# Reading the interface of a minibinder against an Lsm14-like domain

The target was an Lsm14-like N-terminal domain-containing protein from a Planctomycetota bacterium, possibly just one domain of it.

Target sequence: MESWKAYVGQVVVVDTDSQFVYLGTLKEAGERFVVLADADAHDARQSASTKEQYVMDTKRFGVKPNRREVAVRTELVVSLSRLEDVVLY

The starting design was a helical minibinder of 85 residues: SYLALFEKFVDQLEGFSPEEKAAFKAFIKKQGIDSPEYKGRSLAEVMKAIGLTLSQAKSPEKYEEYRLYIFLIDRFVQHYKRVMQ

Co-folded model of the target and the binder:
């Protein structure tokens, strides 16, 4: 059973084995795609901050979307967590 | 000028309130975005340089203030690069 479906409707952090992280409202968690609504598709390589710092700042300041919807191939996802569960330090 | 170009692209950002955009513009204006030392660099490179400088702030109070603007710089750079590709 895919545990990610329990997060549908919540604001999530979708981490990948790359410089990309996606932050937004989980719309769908399927076999082929994880779909986020009102998402920030963030390229950490083009950033002044690390992926980790950016995720914490998103919890502090809110998601600033750059995609009304984005589908991420499920096979590329390393982890999925709720934004509210991000620990600030 | 870099300032004029910066302000144009800030106006295009989605997900930001008019108040957030105004604060971002005012803050960046103070950071010396039109400094001659940036001549020859892209606006994205200038903004990343400003962000890196802010991330090195020493006082806790300044660092807390700068976190917002580092975040906004990151969002700006992502937007600018997508438009300019």
């Amino acid at each position: 059973m895919e545990s990610w479906k329990a997060y549908v409707g919540q604001v999530v952090v979708v981490d990948t084995d790359s410089q990309f992280v996606y932050l937004g409202t989980l719309k769908e968690a399927g076999e082929r795609f994880v779909v986020l609504a009102d998402a920030d598709a963030h390229d950490a390589r083009q950033s002044a901050s690390t992926k980790e710092q950016y995720v914490m700042d998103t919890k502090r300041f809110g998601v600033k979307p750059n995609r009304r919807e984005v589908a991420v191939r499920t096979e590329l996802v390393v982890s999925l967590s709720r934004l509210e569960d991000v620990v600030l330090y | 000028s870099y300032l004029a170009l910066f302000e144009k692209f800030v106006d295009q950002l989605e997900g930001f309130s008019p108040e957030e955009k105004a604060a971002f513009k005012a803050f960046i204006k103070k950071q010396g975005i039109d400094s001659p030392e940036y001549k020859g660099r892209s606006l994205a490179e200038v903004m990343k340089a400003i962000g890196l400088t802010l991330s090195q702030a020493k006082s806790p109070e300044k660092y807390e203030e700068y976190r917002l603007y580092i975040f906004l710089i990151d969002r700006f750079v992502q937007h600018y690069k997508r438009v300019m590709q």

Every structure and binding effect described here was computed, not measured.

The binder sat mainly on its fourth helix. At one end, its Arg67, Leu68 and Phe71 gathered around Phe61 on a target helix. In the middle, binder Asp74 hydrogen-bonded to the target loop holding Ser47, Ala48 and Ser49, while Arg75 formed a salt bridge with target Asp40. Farther along, binder Gln78, Lys81 and Arg82 met the target between Ala41 and Gln46. Outside this helix, binder Phe16 and Glu20 engaged target Lys64, and Leu52 touched target Ala48.

## 1. Aspartate 74 to phenylalanine

Binder Asp74 hydrogen-bonded to target Ser47, Ser49 and the Ala48 backbone, and lay against Tyr54. With phenylalanine there, the candidate was predicted to bind worse than the starting design and had no reliable pose. A phenyl ring cannot replace those hydrogen bonds, which probably left the loop's polar groups without a partner.

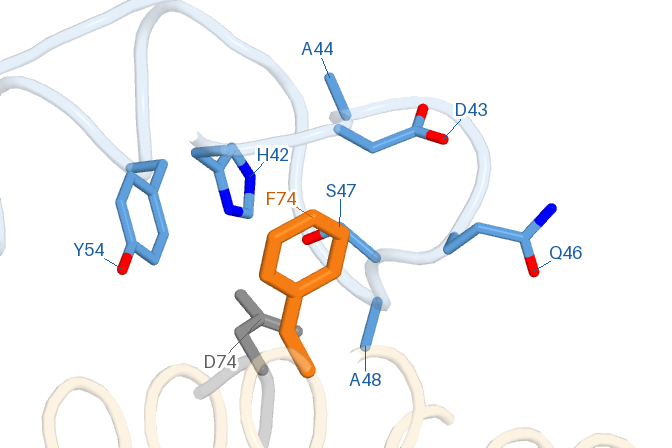
Aspartate 74 to phenylalanine, overlaid on the earlier pose near target Ser47, Ala48 and Tyr54, with the old side chain gray, the new one orange and target residues blue. Here and below, any dashes link polar atoms that lie close in one sampled model; the text counts only contacts that most of the models share.

## 2. Leucine 68 to phenylalanine

Leu68, on the binder's fourth helix, rested against target Phe61. The edit was predicted to boost binding greatly, and this candidate became the running best.

Phe68 kept the same partner, perhaps covering it more fully with its longer reach. Elsewhere, binder Arg67 moved away from the like-charged target Arg60 and bonded to Ser49, and binder Arg75 bonded to target His42, although the salt bridge from Glu20 to target Lys64 was lost.

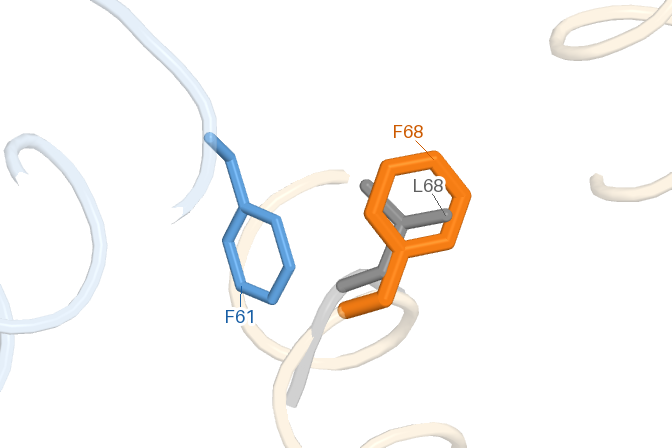
Leucine 68 to phenylalanine, beside target Phe61.

## 3. Valine 77 to isoleucine

Binder Val77 leaned on target Gln46. Lengthening it by one carbon was predicted to be beneficial, and the edit joined Phe68 in the running best.

Ile77 itself only grazed Gln46, so its direct contact did not explain the gain. A small resettling may have helped, since binder Lys48 and Leu52, on the third helix, picked up contacts with target Arg45, Ser47 and Ala48.

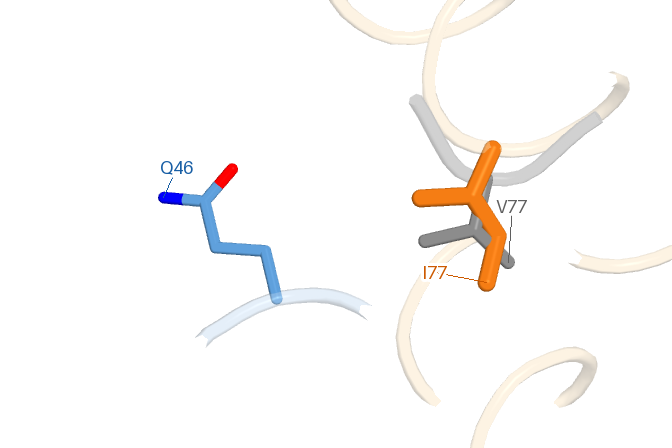
Valine 77 to isoleucine, beside target Gln46.

## 4. Glycine 15 to glutamine

Gly15, in a binder loop, made a backbone hydrogen bond to target Lys64. The glutamine candidate ranked far lower than the running best and was set aside.

Gln15 hardly reached the lysine, and the neighboring Phe16 lost its contact with it too. In this setting, the edit seemed to loosen the loop's hold on the target.

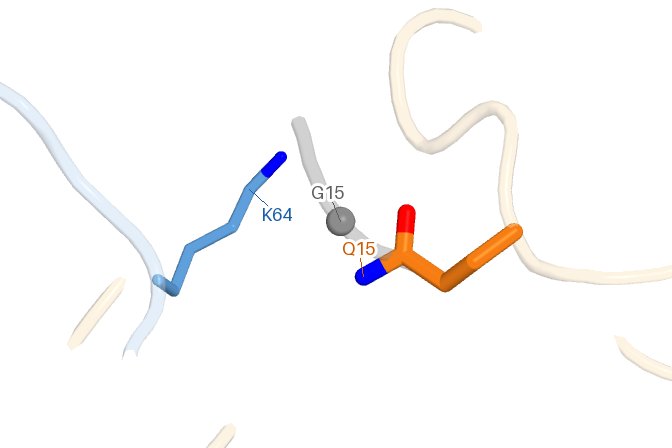
Glycine 15 to glutamine near target Lys64, with the old binder overlaid on the new pose.

## 5. Aspartate 74 to glutamate

In the running best, binder Asp74 nestled against target His42, Ser47 and Ala48, bonding to the Ala48 backbone and to both backbone and side chain of Ser49. Glutamate was predicted to destabilize the complex severely.

No dependable pose emerged. Because the charge was unchanged, length was the likely problem: an extra methylene could carry the carboxylate past the loop's hydrogen-bond donors.

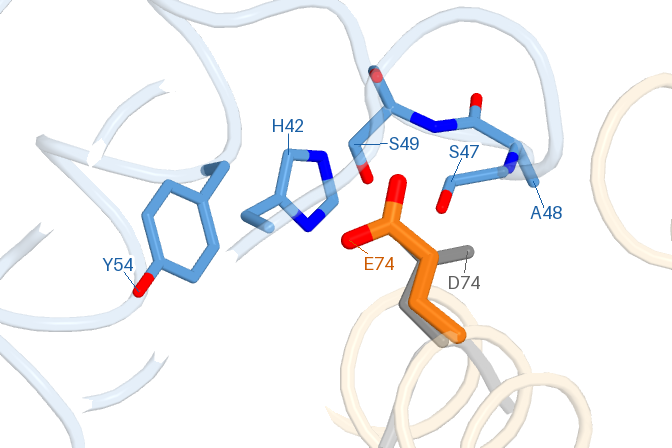
Aspartate 74 to glutamate, overlaid on the earlier pose near target Ser47, Ala48 and Ser49.

## 6. Glutamine 78 to serine

Binder Gln78 hydrogen-bonded to target Ser47. Shortening it to serine was predicted to be roughly neutral, and the running best kept glutamine.

Ser78 gave up that bond and merely brushed target Asn66. The bond was apparently dispensable, at least when a small polar residue took the position.

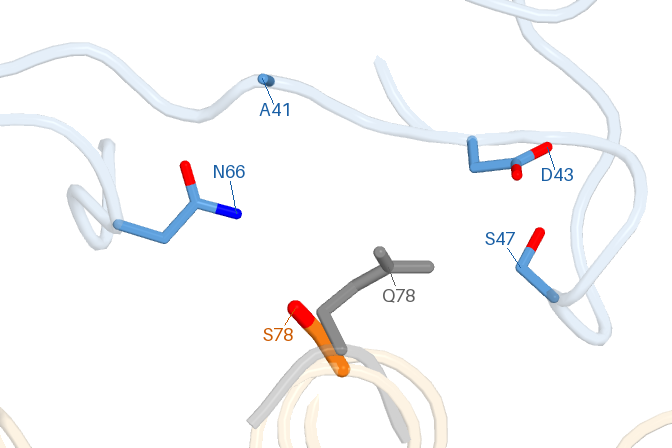
Glutamine 78 to serine, with target Asp43, Ser47 and Asn66.

## 7. Edits at positions 55, 71, 75 and 82

This candidate combined serine 55 to asparagine, phenylalanine 71 to aspartate, arginine 75 to glutamate and arginine 82 to glutamate. Ser55 and Arg82 only skimmed target Gln53 and Asn66, respectively. Phe71 sat among target Asp57, Thr58, Phe61 and Lys64, while Arg75 paired with Asp40 and contacted His42, Tyr54 and Lys64.

It was predicted to bind much worse and could not be placed with confidence. New negative charges facing target Asp57 and Asp40 were plausible causes, but no single edit could be blamed.

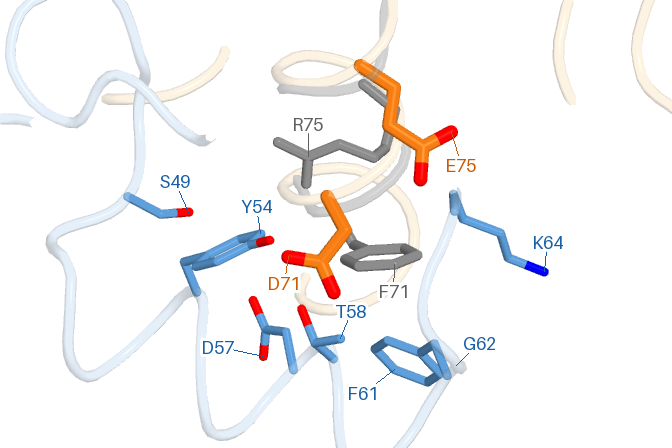
Phenylalanine 71 to aspartate and arginine 75 to glutamate, overlaid on the earlier pose near target Tyr54, Asp57 and Phe61.

## 8. Glutamine 78 to isoleucine

Binder Gln78, with its hydrogen bond to target Ser47, was next exchanged for a branched hydrocarbon. The edit was predicted to diminish binding sharply.

Ile78 made only glancing contact with target His42 and Asn66, and binder Asp74 lost part of its grip on the serine loop. Since serine had been tolerated, the missing Ser47 bond was an unlikely explanation. A stiff, nonpolar branch probably suited these polar surroundings poorly.

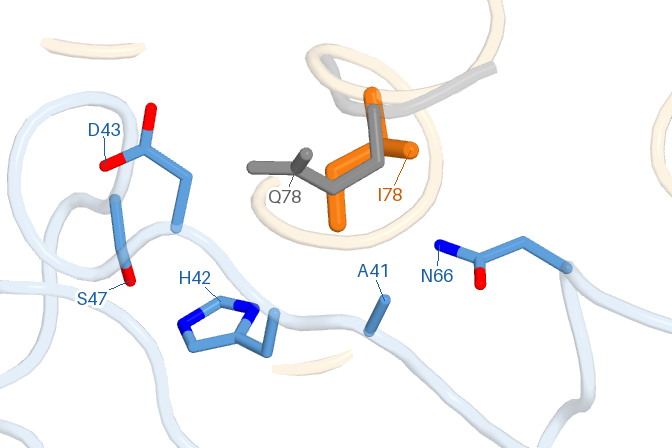
Glutamine 78 to isoleucine, with target His42, Ser47 and Asn66.

## 9. Edits at positions 67, 70, 78 and 81

Here the edits were arginine 67 to isoleucine, isoleucine 70 to arginine, glutamine 78 to arginine and lysine 81 to histidine. Arg67 formed a salt bridge with target Asp57 and contacted Ser49, Gln53 and Phe61. Ile70 lay at the fringe of target Ala48 and Ser49, while Gln78 and Lys81 bonded to target Ser47 and Gln46, respectively.

The candidate ranked far lower, with no trustworthy pose. Losing the salt bridge may have mattered, though the edits' effects could not be separated.

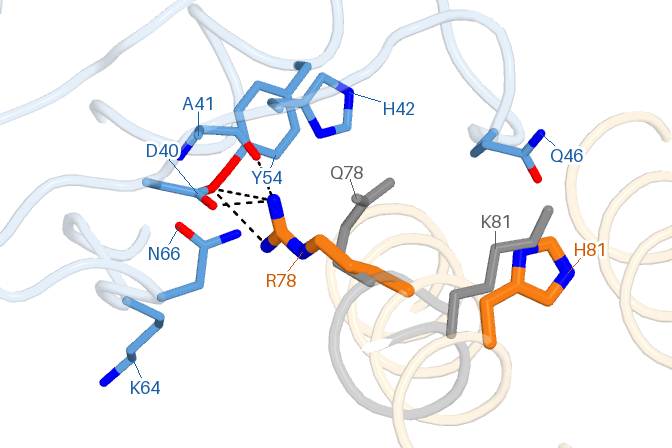
Glutamine 78 to arginine and lysine 81 to histidine, with target His42, Gln46 and Asn66.

## 10. Aspartate 74 to histidine

This edit put a polar ring where binder Asp74 bonded to target Ala48 and Ser49. It was predicted to be strongly deleterious, and the binder's placement became uncertain.

Histidine can form hydrogen bonds, but it is bulkier and lacks the negative charge. Together with phenylalanine and glutamate, it suggested that the loop required a short carboxylate.

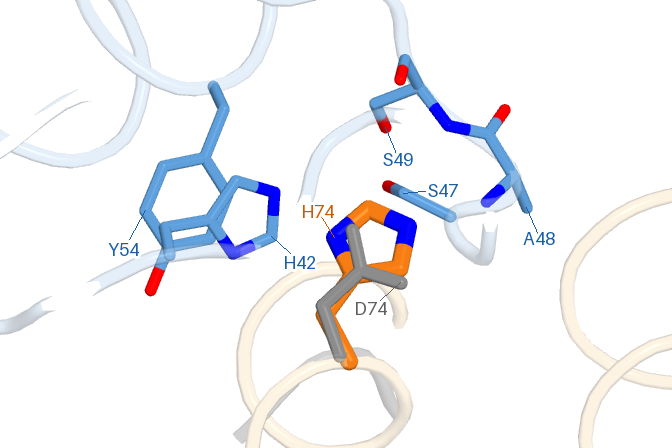
Aspartate 74 to histidine, with target His42, Ser47, Ala48 and Ser49.

## 11. Arginine 82 to glycine

Arg82, near the end of the binder's fourth helix, had only faint contact with target Asn66. With glycine in its place, the candidate was predicted to bind far worse.

Gly82 had no stable partner, and binder Gly15 and Phe16 let go of target Lys64. The arginine's slight contact did not account for so large an effect. Glycine favors helices poorly and may have frayed this one.

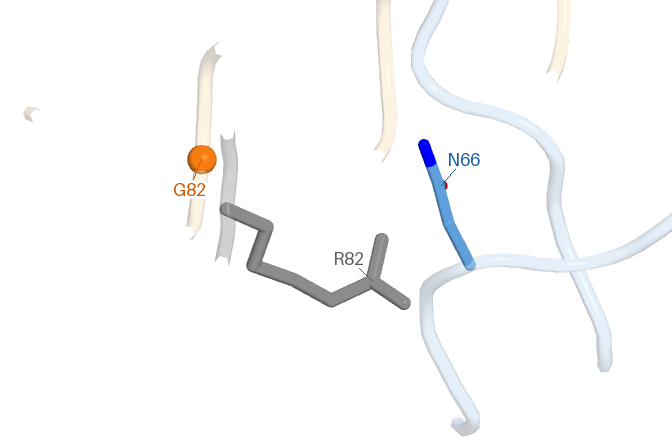
Arginine 82 to glycine, beside target Asn66.

## 12. Phenylalanine 68 to methionine

Binder Phe68 lay against target Phe61. The methionine candidate ranked about level with the running best, which retained phenylalanine.

Met68 covered the same target ring, so aromaticity was apparently unnecessary. Both residues reach farther than the original leucine, suggesting that hydrophobic reach was what counted.

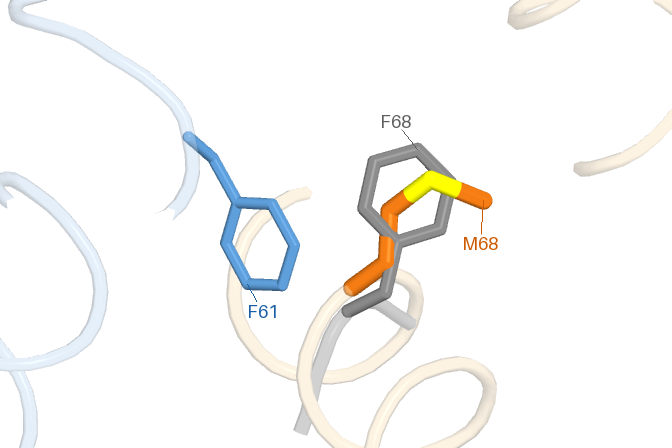
Phenylalanine 68 to methionine, beside target Phe61.

## 13. Arginine 67 to glutamate

Binder Arg67 paired with target Asp57, bonded to Ser49 and lay along Gln53 and Phe61. Reversing its charge was predicted to destabilize the complex markedly.

Glu67 still touched Phe61, but now placed a negative charge beside Asp57. Trading attraction for repulsion, along with losing the Ser49 bond, was the likely cause.

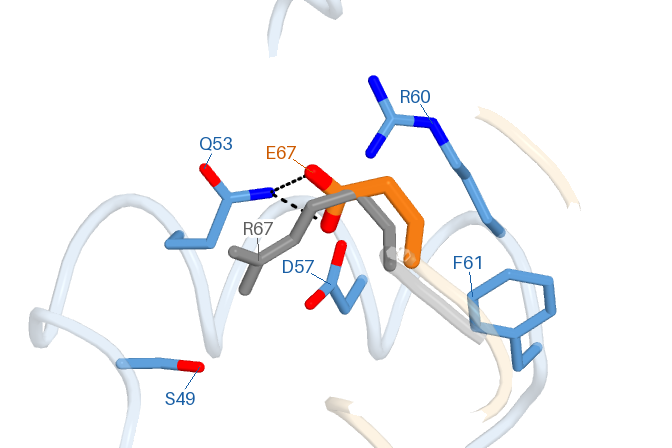
Arginine 67 to glutamate, with target Ser49, Asp57, Arg60 and Phe61.

## 14. Phenylalanine 71 to arginine

The ring of binder Phe71 fitted among target Asp57, Thr58, Phe61 and Lys64. Arginine was predicted to diminish binding greatly, and no convincing pose was found.

Although Asp57 offered an opposite charge, this site probably depended on nonpolar contact with Phe61, Thr58 and the hydrocarbon stem of Lys64. A flexible, charged side chain would fill it poorly.

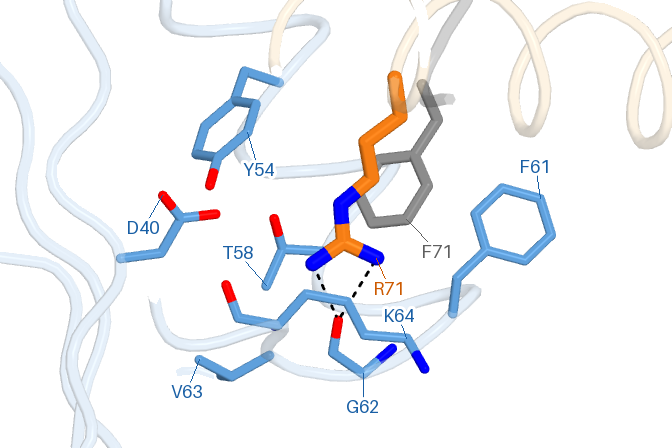
Phenylalanine 71 to arginine, with target Thr58, Phe61 and Lys64.

## 15. Edits at positions 64, 68, 71 and 81

This candidate carried glutamate 64 to lysine, phenylalanine 68 to tyrosine, phenylalanine 71 to proline and lysine 81 to leucine. Binder Glu64 just reached target Phe61, both phenylalanines pressed against that ring, and Lys81 bonded to target Gln46.

The combination ranked much lower and lacked a credible pose. Proline was a natural suspect, since it removes the ring and disrupts a helix, but its effect was not isolated.

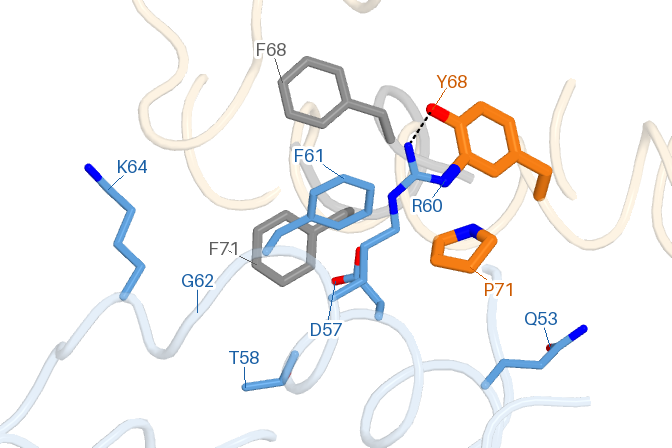
Phenylalanine 71 to proline and phenylalanine 68 to tyrosine, with target Asp57, Thr58 and Phe61.

## 16. Edits at positions 4, 67, 68 and 71

The edits were alanine 4 to glutamate, arginine 67 to serine, phenylalanine 68 to alanine and phenylalanine 71 to tyrosine. Ala4, on the first helix, had no lasting target contact. The other three surrounded target Phe61, with Arg67 also bridging to Asp57.

The set was predicted to be highly deleterious, leaving the pose unresolved. Shrinking two side chains probably uncovered Phe61 and removed the salt bridge, so tyrosine could not be judged by itself.

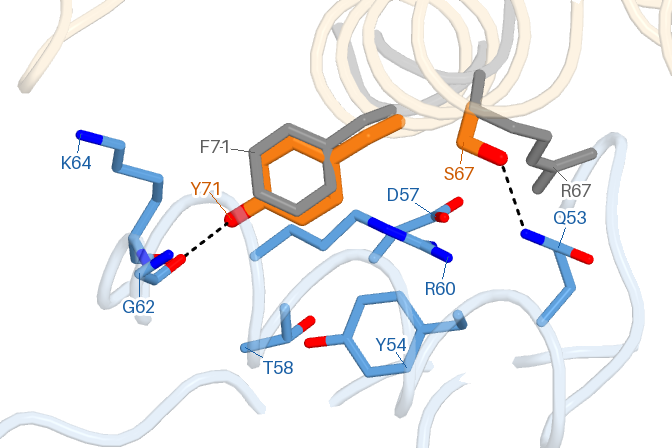
Phenylalanine 71 to tyrosine and arginine 67 to serine, with target Gln53, Asp57 and Thr58.

## 17. Edits at positions 2, 9, 15 and 64

This candidate joined tyrosine 2 to arginine, phenylalanine 9 to glutamine, glycine 15 to glutamine and glutamate 64 to lysine. Tyr2 and Phe9, on the first helix, made no steady target contact. The Gly15 backbone bonded to target Lys64, and binder Glu64 grazed target Phe61.

It was predicted to bind far better and became the running best, with all four edits retained.

Arg2 and Gln9 remained off the interface. Gln15 kept the backbone bond and also leaned on target Lys64, which regained its salt bridge with binder Glu20. The binder's own new Lys64 settled against target Phe61. No edit could take sole credit. Gln15 alone had ranked far lower, so its effect apparently depended on the accompanying edits.

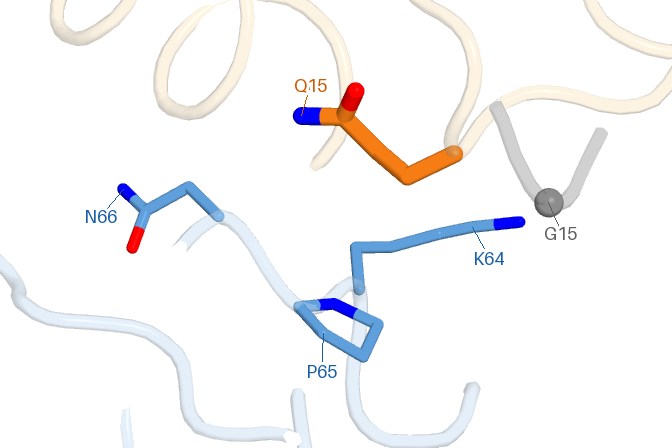
Glycine 15 to glutamine, with target Lys64, Pro65 and Asn66.

## What this target wants from a binder

Candidate 17 was the best overall, ranking far higher than the starting design with a confidently predicted interface. It carried Arg2, Gln9, Gln15, Lys64, Phe68 and Ile77.

Final sequence: SRLALFEKQVDQLEQFSPEEKAAFKAFIKKQGIDSPEYKGRSLAEVMKAIGLTLSQAKSPEKYKEYRFYIFLIDRFIQHYKRVMQ

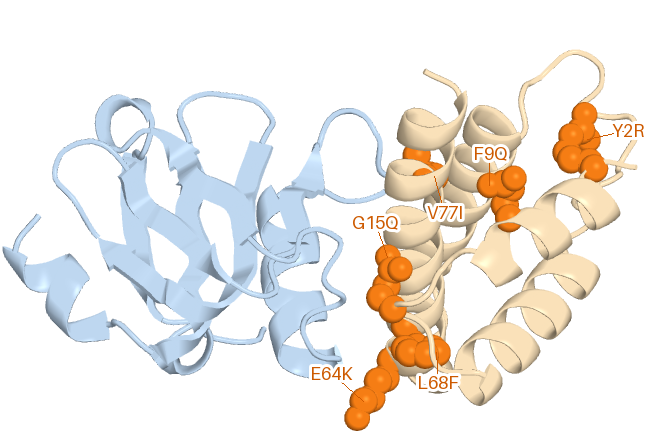
The final complex, with the target pale blue, the binder pale orange and side chains that differ from the start as orange spheres.

The predictions favored nonpolar cover for target Phe61, supplied by phenylalanine at binder position 71 and a long hydrophobic residue, phenylalanine or methionine, at 68. Beside that patch, they favored Arg67 opposite target Asp57, and the short carboxylate of Asp74 against the loop from Ser47 to Ser49. Binder Arg75 paired with target Asp40, although it was never edited alone.

At the margins, they favored isoleucine over valine at binder position 77, glutamine or serine at 78, and arginine over glycine at 82. The best design also held target Lys64 with binder residues 15, 16 and 20.

The predictions argued against negative charge at binder position 67, arginine at 71, larger residues at 74, isoleucine at 78, and glutamine at 15 without its accompanying edits.